Notes on a minibinder for a uracil-DNA glycosylase-like protein

The target is a uracil-DNA glycosylase-like domain-containing protein from Janthinobacterium sp. AD80, a relative of the enzymes that remove uracil from DNA. The binder covers a mostly helical surface on it, where greasy side chains and small alanines lie beside lysines, with one tryptophan offering a broad aromatic face. The structures and the effects on binding described here are all computed, not measured, and may be mistaken.

Target sequence: MGRGNRQADWLMLASSPSRAEEREGRALPGEQGILLDNMLKAIAVDAASEAYVTHLLKCRPLDEAGQERLPTEAESAACRPYVEREMALLQPRTILTLGSMAAAGINPGEKPVRGTVRQLGGASVIATFHPEMLLQDETGKAKARAWADLCLAKSAHGE

Starting binder, 63 residues: MSVKEIKKIIKTKIDAKLLRRAYKSLKRKIKKASPKERKELIELKNRIAALGKFFGVKLEDEQ

This is the structural model for those sequences.
Amino acid sequence: MGRGNRQADWLMLASSPSRAEEREGRALPGEQGILLDNMLKAIAVDAASEAYVTHLLKCRPLDEAGQERLPTEAESAACRPYVEREMALLQPRTILTLGSMAAAGINPGEKPVRGTVRQLGGASVIATFHPEMLLQDETGKAKARAWADLCLAKSAHGE
Amino acid sequence: MSVKEIKKIIKTKIDAKLLRRAYKSLKRKIKKASPKERKELIELKNRIAALGKFFGVKLEDEQ
Repeated sequence: MGRGNRQADWLMLASSPSRAEEREGRALPGEQGILLDNMLKAIAVDAASEAYVTHLLKCRPLDEAGQERLPTEAESAACRPYVEREMALLQPRTILTLGSMAAAGINPGEKPVRGTVRQLGGASVIATFHPEMLLQDETGKAKARAWADLCLAKSAHGE
Repeated sequence: MSVKEIKKIIKTKIDAKLLRRAYKSLKRKIKKASPKERKELIELKNRIAALGKFFGVKLEDEQ
């Protein structure tokens, strides 16, 4: 289940929920959520009123050892109708994919390229880093690149 | 530092000194601002603060 405003213009899309997200039943809680909220505030977007946060996959794909793995094609296809329904109801102007898996998964068959604006229906799609990776960014290089992605997204969004 | 310059700073390579200067400048402008101008200045200050938190830059009000 996602979080935020179900009538928002911005969609934040991750690939699959973390262990903490499944435990809490909310998208991007704790430090990751605070970081995302600050990213959005920096471009004058209020996370609670102007954004919705969700996942492509509705549960974690785990191997037999309980470790996170890549989803199968069948798993992705089974989850696709749920995210498509979310997007149809939300009709966002701008989608920000969080992490490479989300960027690849939102347009199957297309290779995602950071630094570009893709189109999906009536929405602009911009790829950036997942908050989990940004929290681990000791050099600041990923954060600087994510900031560029946010500026590109704001420009594509317009007003 | 002007409001226009502050808005442009956020689009370039982030510099901790520049963020601190922008934040301080906004605090001073807010103290002198008319009620009409104050809302926009506070919003911009909040954006600079959020950017500081994102990059791990400590600003004066975050003691």

On the target, the surface is built from two stretches of helix. One carries L35, N38, M39, K41, A42 and I43, with A44 in the loop just after it. The other carries K143, A144, A146, W147, L150 and C151. The starting binder meets them mainly with its third helix: R47, A50, L51, K53, F54 and F55. I10 in its first helix and I14 in a nearby loop both rest against target W147.

The first variant is F55->M. In the starting design, F55 lies against target K143, A144 and W147. The replacement is predicted to be tolerated, with affinity about level, and the best design so far keeps F55. M55 touches only K143, while the neighboring F54 picks up contact with W147. That gain may offset the contacts lost at 55.

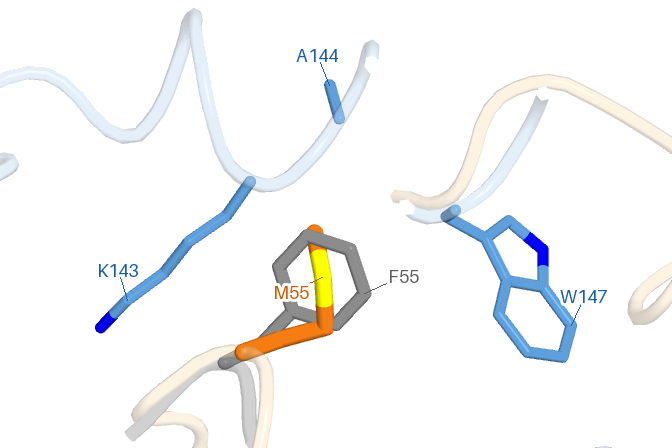
Close-up of F55->M, with the old side chain in gray, the new one in orange and target residues K143, A144 and W147 in blue. Each close-up shows one of several predicted models, with close polar atoms joined by dashes; the text goes by what most predictions agree on, which may be fewer bonds.

The next variant is A33->S, in a binder loop where A33 has no steady contact with the target. Predicted affinity hardly moves, and A33 stays. S33 has no steady contact either, so a small polar group in place of a small nonpolar one probably has little to act on here.

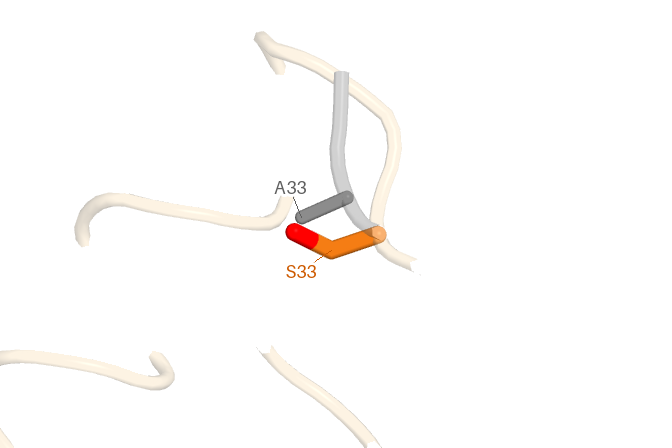
Close-up of A33->S, where no target residue is close enough to be drawn.

Two replacements come together in the next variant: I10->V and R47->Y. I10 makes a backbone hydrogen bond to target W147 and also lies against it. The side chain of R47 hydrogen-bonds to the backbone of target A42 and rests on A44. The pair is computed to be strongly unfavorable, and neither replacement is kept. The model no longer finds a dependable placement for the binder, so there are no new contacts to read. Tyrosine lacks arginine's positive charge, which may matter, but the variant cannot separate position 47 from position 10.

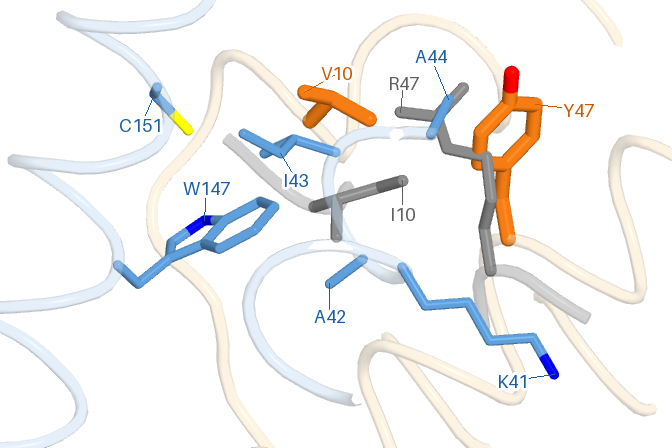
Close-up of R47->Y and I10->V, with target residues K41, A42, I43, A44, W147 and C151.

The next variant is N46->Q, on the third helix, where N46 only grazes target K41. This one is predicted to bind about as well as the best design so far, which keeps N46. Q46 grazes K41 in the same way. The two side chains carry the same amide group and differ by one carbon in length, which fits the flat result.

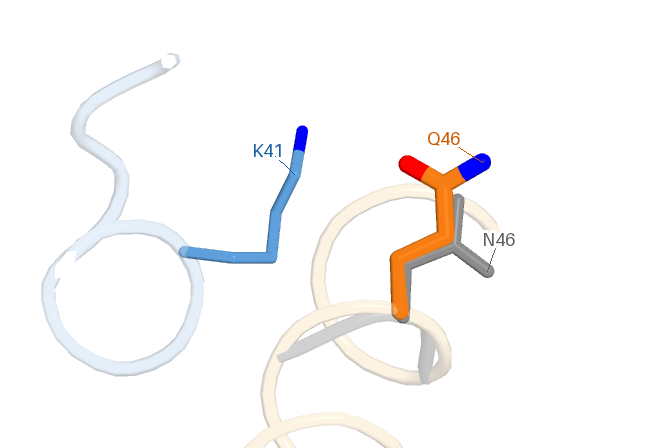
Close-up of N46->Q, with target residue K41.

The next variant pairs I10->L with N46->G. I10 has its backbone hydrogen bond and its packing on target W147; N46 has its slight contact with K41. Together the replacements are predicted to be advantageous, and the best design so far now carries L10 and G46. The contacts don't explain the gain: L10 has only light contact with A42, W147 and C151, and G46 still just grazes K41. Nor can the gain be assigned to one of the two.

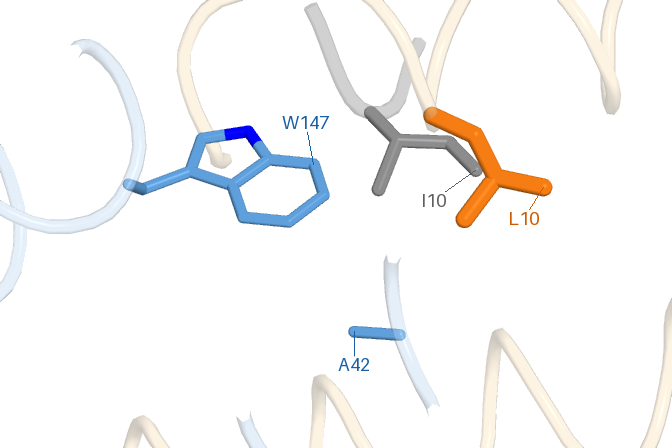
Close-up of I10->L, with target residues A42 and W147.

F55->M returns in the next variant, now alongside L10 and G46. F55 again lies against target K143, A144 and W147. On this background, predicted affinity increases, and M55 joins the best design so far. The new side chain again touches K143 alone, so the contact list doesn't show where the gain comes from. The same replacement made no clear difference in the starting design, so its value seems to depend on the residues around it.

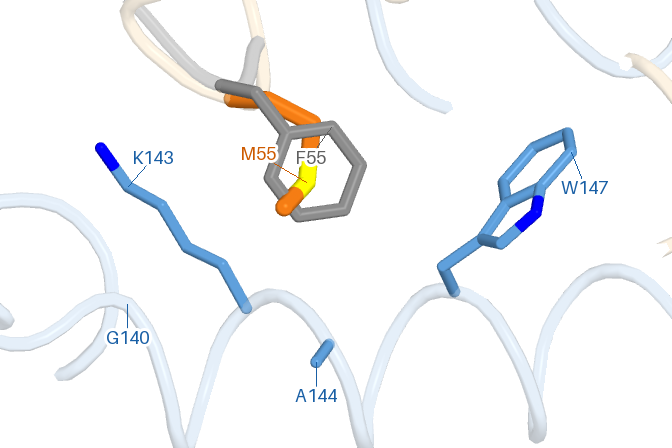
Close-up of F55->M beside L10 and G46, with target residues G140, K143, A144 and W147.

The next variant is R47->A, tried alone. R47 holds the backbone of target A42 through a side-chain hydrogen bond and rests on A44. The modelled interaction gets far weaker, and R47 is kept. No dependable placement of the binder remains. Alanine's short, nonpolar side chain cannot make the hydrogen bond, and its loss is a likely part of the damage.

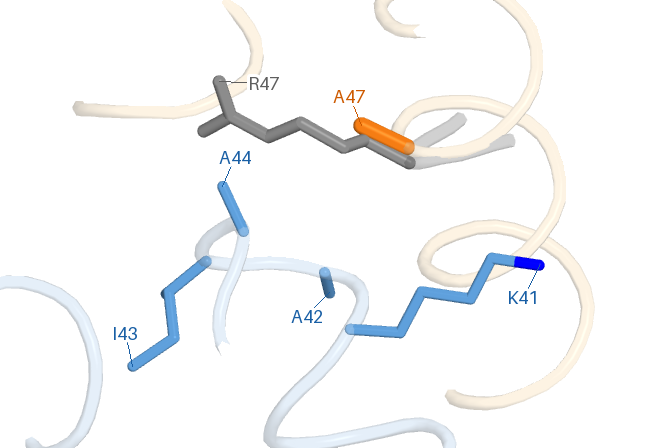
Close-up of R47->A, with target residues K41, A42, I43 and A44.

The next variant combines L10->A with R47->Q. L10 has light contacts with target A42, W147 and C151, while R47 has its hydrogen bond to the A42 backbone and its contact with A44. The pair is predicted to bind worse, so L10 and R47 both stay. Q47 keeps both of the arginine's contacts, and A10 now rests on W147, but F54 elsewhere loses target L134. Glutamine is polar enough to keep the hydrogen bond, yet it has no positive charge. Whether that, the smaller residue at 10, or both lower the prediction is left open.

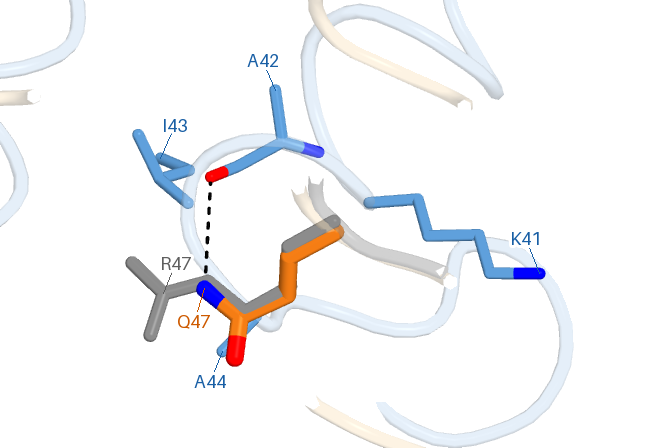
Close-up of R47->Q, with target residues K41, A42, I43 and A44.

In the next variant, L51->M, the old leucine sits on the third helix against target A42 and W147. The replacement is computed to be unfavorable, and L51 remains. M51 still reaches W147 but drops A42, and F54 loses both its contact with L134 and its backbone hydrogen bond to K143. The longer, more flexible methionine probably fills this spot less well than leucine.

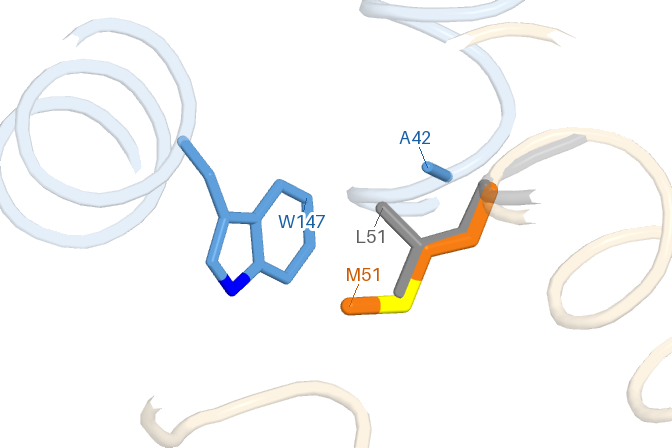
Close-up of L51->M, with target residues A42 and W147.

L51->N follows at the same position, again replacing a leucine that touches target A42 and W147. Predicted affinity decreases, and L51 is kept once more. N51 leaves both of those residues and lies against K143 instead, while F54 loses its backbone hydrogen bond to K143. A polar amide is likely a poor substitute for a greasy side chain facing alanine and tryptophan.

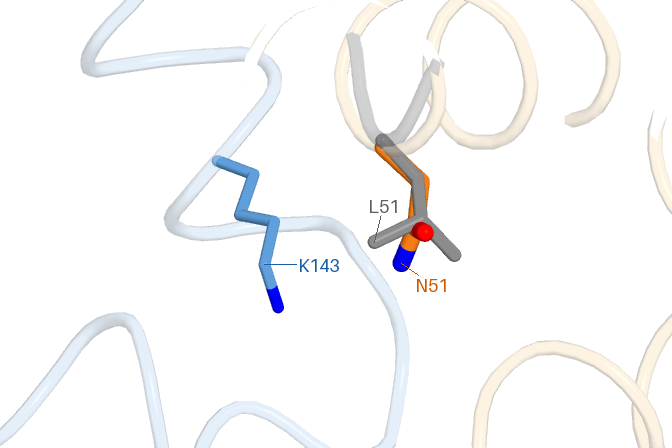
Close-up of L51->N, with the old binder laid onto the new pose and target residue K143 shown.

The next variant joins R47->D and G56->D. R47 has its usual contacts with target A42 and A44; G56, in the loop after the third helix, has no steady contact. The double replacement is predicted to be severely damaging, and neither aspartate is carried forward. The model gives no dependable placement. At 47, aspartate is shorter than arginine and reverses its charge, a plausible cause of trouble, though D56 could also contribute.

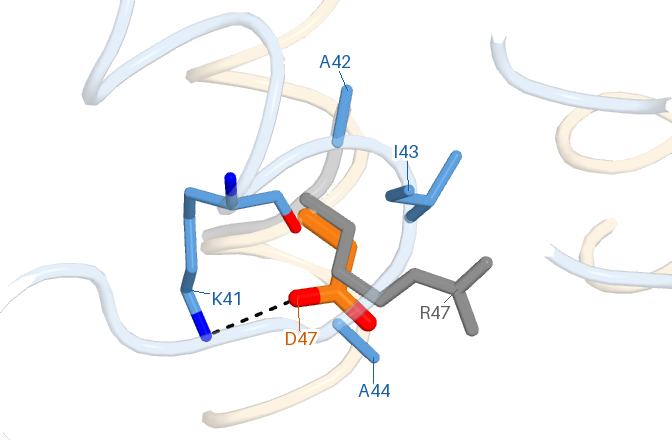
Close-up of R47->D, with target residues K41, A42, I43 and A44.

G56->S is the next variant, at a glycine with no steady target contact. It is predicted to bind better, and S56 enters the best design so far. S56 forms a hydrogen bond with target K143. Serine brings a small polar hydroxyl that glycine lacks, and this new bond is the likely source of the gain.

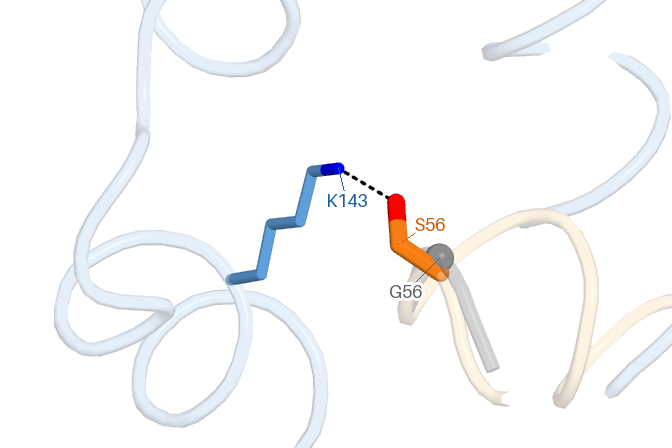
Close-up of G56->S, with target residue K143.

The next variant changes two neighboring loop residues, T12->S and K13->N. T12 makes a backbone hydrogen bond to target W147, and K13 has no steady contact. The pair is predicted to be tolerated without a clear gain, so T12 and K13 stay. S12 keeps the backbone hydrogen bond, N13 still touches nothing steadily, and A50 gains contact with A42. Because the bond at 12 comes from the backbone, it may depend little on which of these side chains is present.

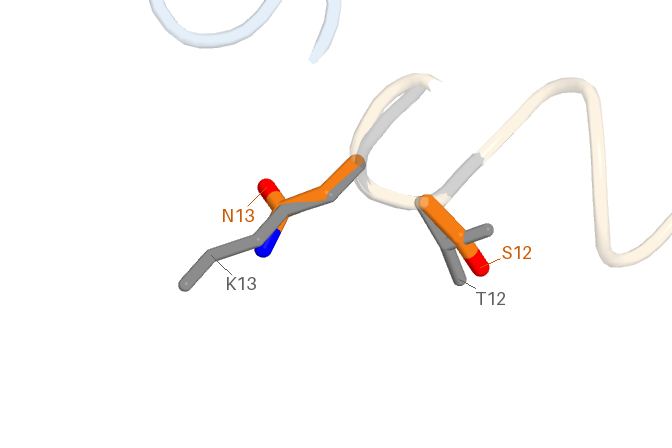
Close-up of T12->S and K13->N, where no target residue is close enough to be drawn.

The next variant makes two replacements on the third helix, G52->M and F54->M. G52 has no steady contact. F54 touches target L35, M39, L134, K143 and W147, and makes a backbone hydrogen bond to K143. The modelled interaction gets weaker, and both old residues are kept. M52 has no steady contact. M54 keeps L35, M39 and W147 and adds A146 and L150, but gives up L134 and both links to K143; A50 gains A42. These mixed changes don't settle which replacement is responsible.

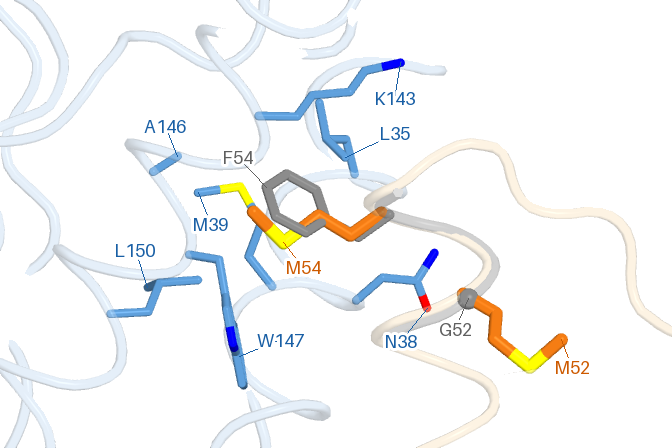
Close-up of F54->M and G52->M, with target residues L35, N38, M39, K143, A146, W147 and L150.

The next variant joins K13->N and L41->A, at two positions without steady target contact. The pair is predicted to bind worse and is set aside. Neither new residue reaches the target, though F54 loses L134. Alanine is much smaller than leucine, so L41->A may disturb the binder's own packing, but the contacts can't confirm this.

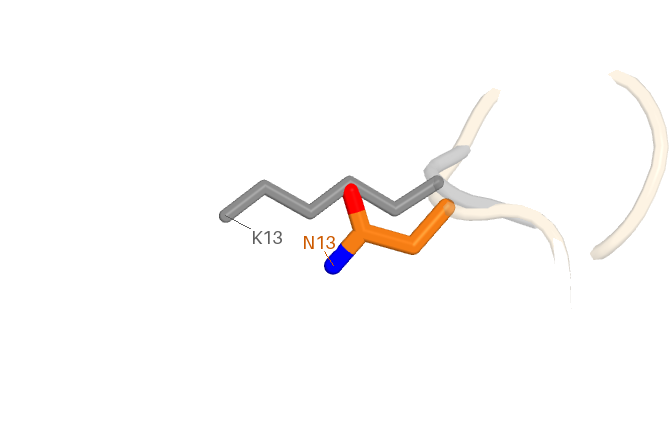
Close-up of K13->N, where no target residue is close enough to be drawn.

F54->M is tried again in the next variant, this time with T12->S and with G52 left alone. T12 has its backbone hydrogen bond to target W147; F54 has its contacts with L35, M39, L134, K143 and W147, plus its backbone bond to K143. Predicted affinity increases, and S12 and M54 are carried forward. S12 keeps its bond, M54 touches L35, M39, A146, W147 and L150, and A50 gains A42. A flexible, greasy methionine plausibly suits this largely nonpolar group, though T12->S shares the credit.

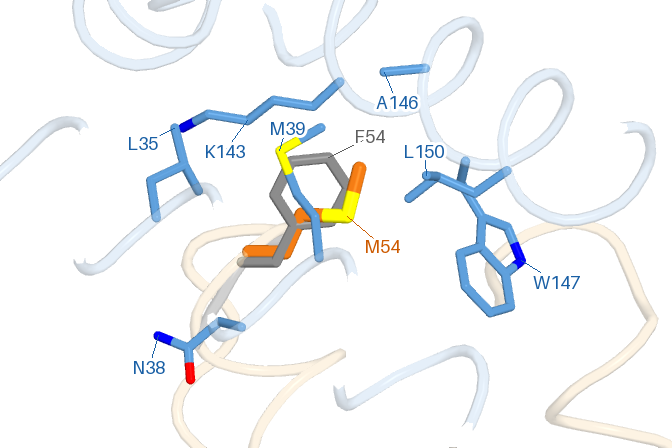
Close-up of F54->M, with target residues L35, N38, M39, K143, A146, W147 and L150.

The next variant is L10->F, where L10 has only light contacts with target A42, W147 and C151. It is computed to be neutral, and L10 stays. F10 lies more firmly against W147, aromatic against aromatic, yet this added contact brings no clear predicted benefit.

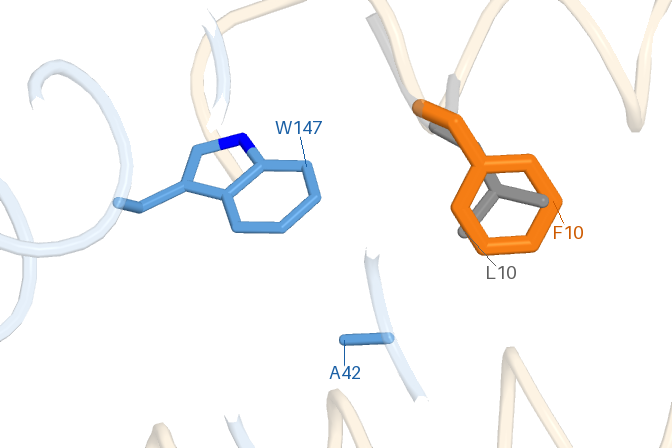
Close-up of L10->F, with target residues A42 and W147.

No variants follow, so the best design overall is the one carrying I10->L, T12->S, N46->G, F54->M, F55->M and G56->S. It is predicted to bind far better than the starting design, and its modelled interface is confident.

Final binder: MSVKEIKKILKSKIDAKLLRRAYKSLKRKIKKASPKERKELIELKGRIAALGKMMSVKLEDEQ

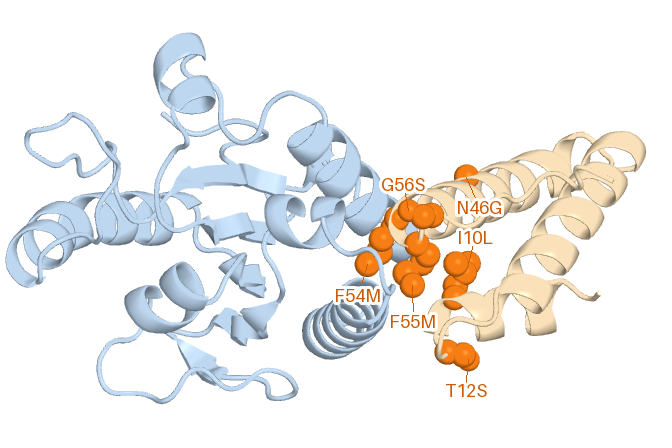
The whole final complex, with the target in pale blue, the binder in pale orange and the side chains that differ from the start as orange spheres.

What the predictions favor for this target is a third helix that pairs greasy contacts with a few well-placed polar ones. Position 47 wants a long polar side chain that can hydrogen-bond to the backbone of target A42, and arginine is the best seen. Alanine is predicted to be very damaging there; tyrosine and aspartate appear only in failing pairs, and glutamine in a weaker one. Position 51 wants leucine against A42 and W147, with methionine and asparagine both predicted to be worse.

Position 54 wants a large greasy side chain across L35, M39 and W147. Methionine is favored alongside S12, but not alongside M52, so G52 is best left alone. Position 55 accepts phenylalanine or methionine, with methionine favored once L10 and G46 are present. At 56, a small polar serine that bonds to K143 is favored over glycine, while aspartate is doubtful.

At position 10, leucine and phenylalanine are predicted to do about equally well, while valine and alanine appear only in losing pairs. The loop at 12 contributes through its backbone. I14, A50 and K53 also touch the target but were never varied, so their best side chains remain unknown. L41 also deserves caution, since its only replacement came in a weaker pair. More contact is not a reliable guide by itself: some predicted gains came with fewer contacts, and firmer packing on W147 did not always help.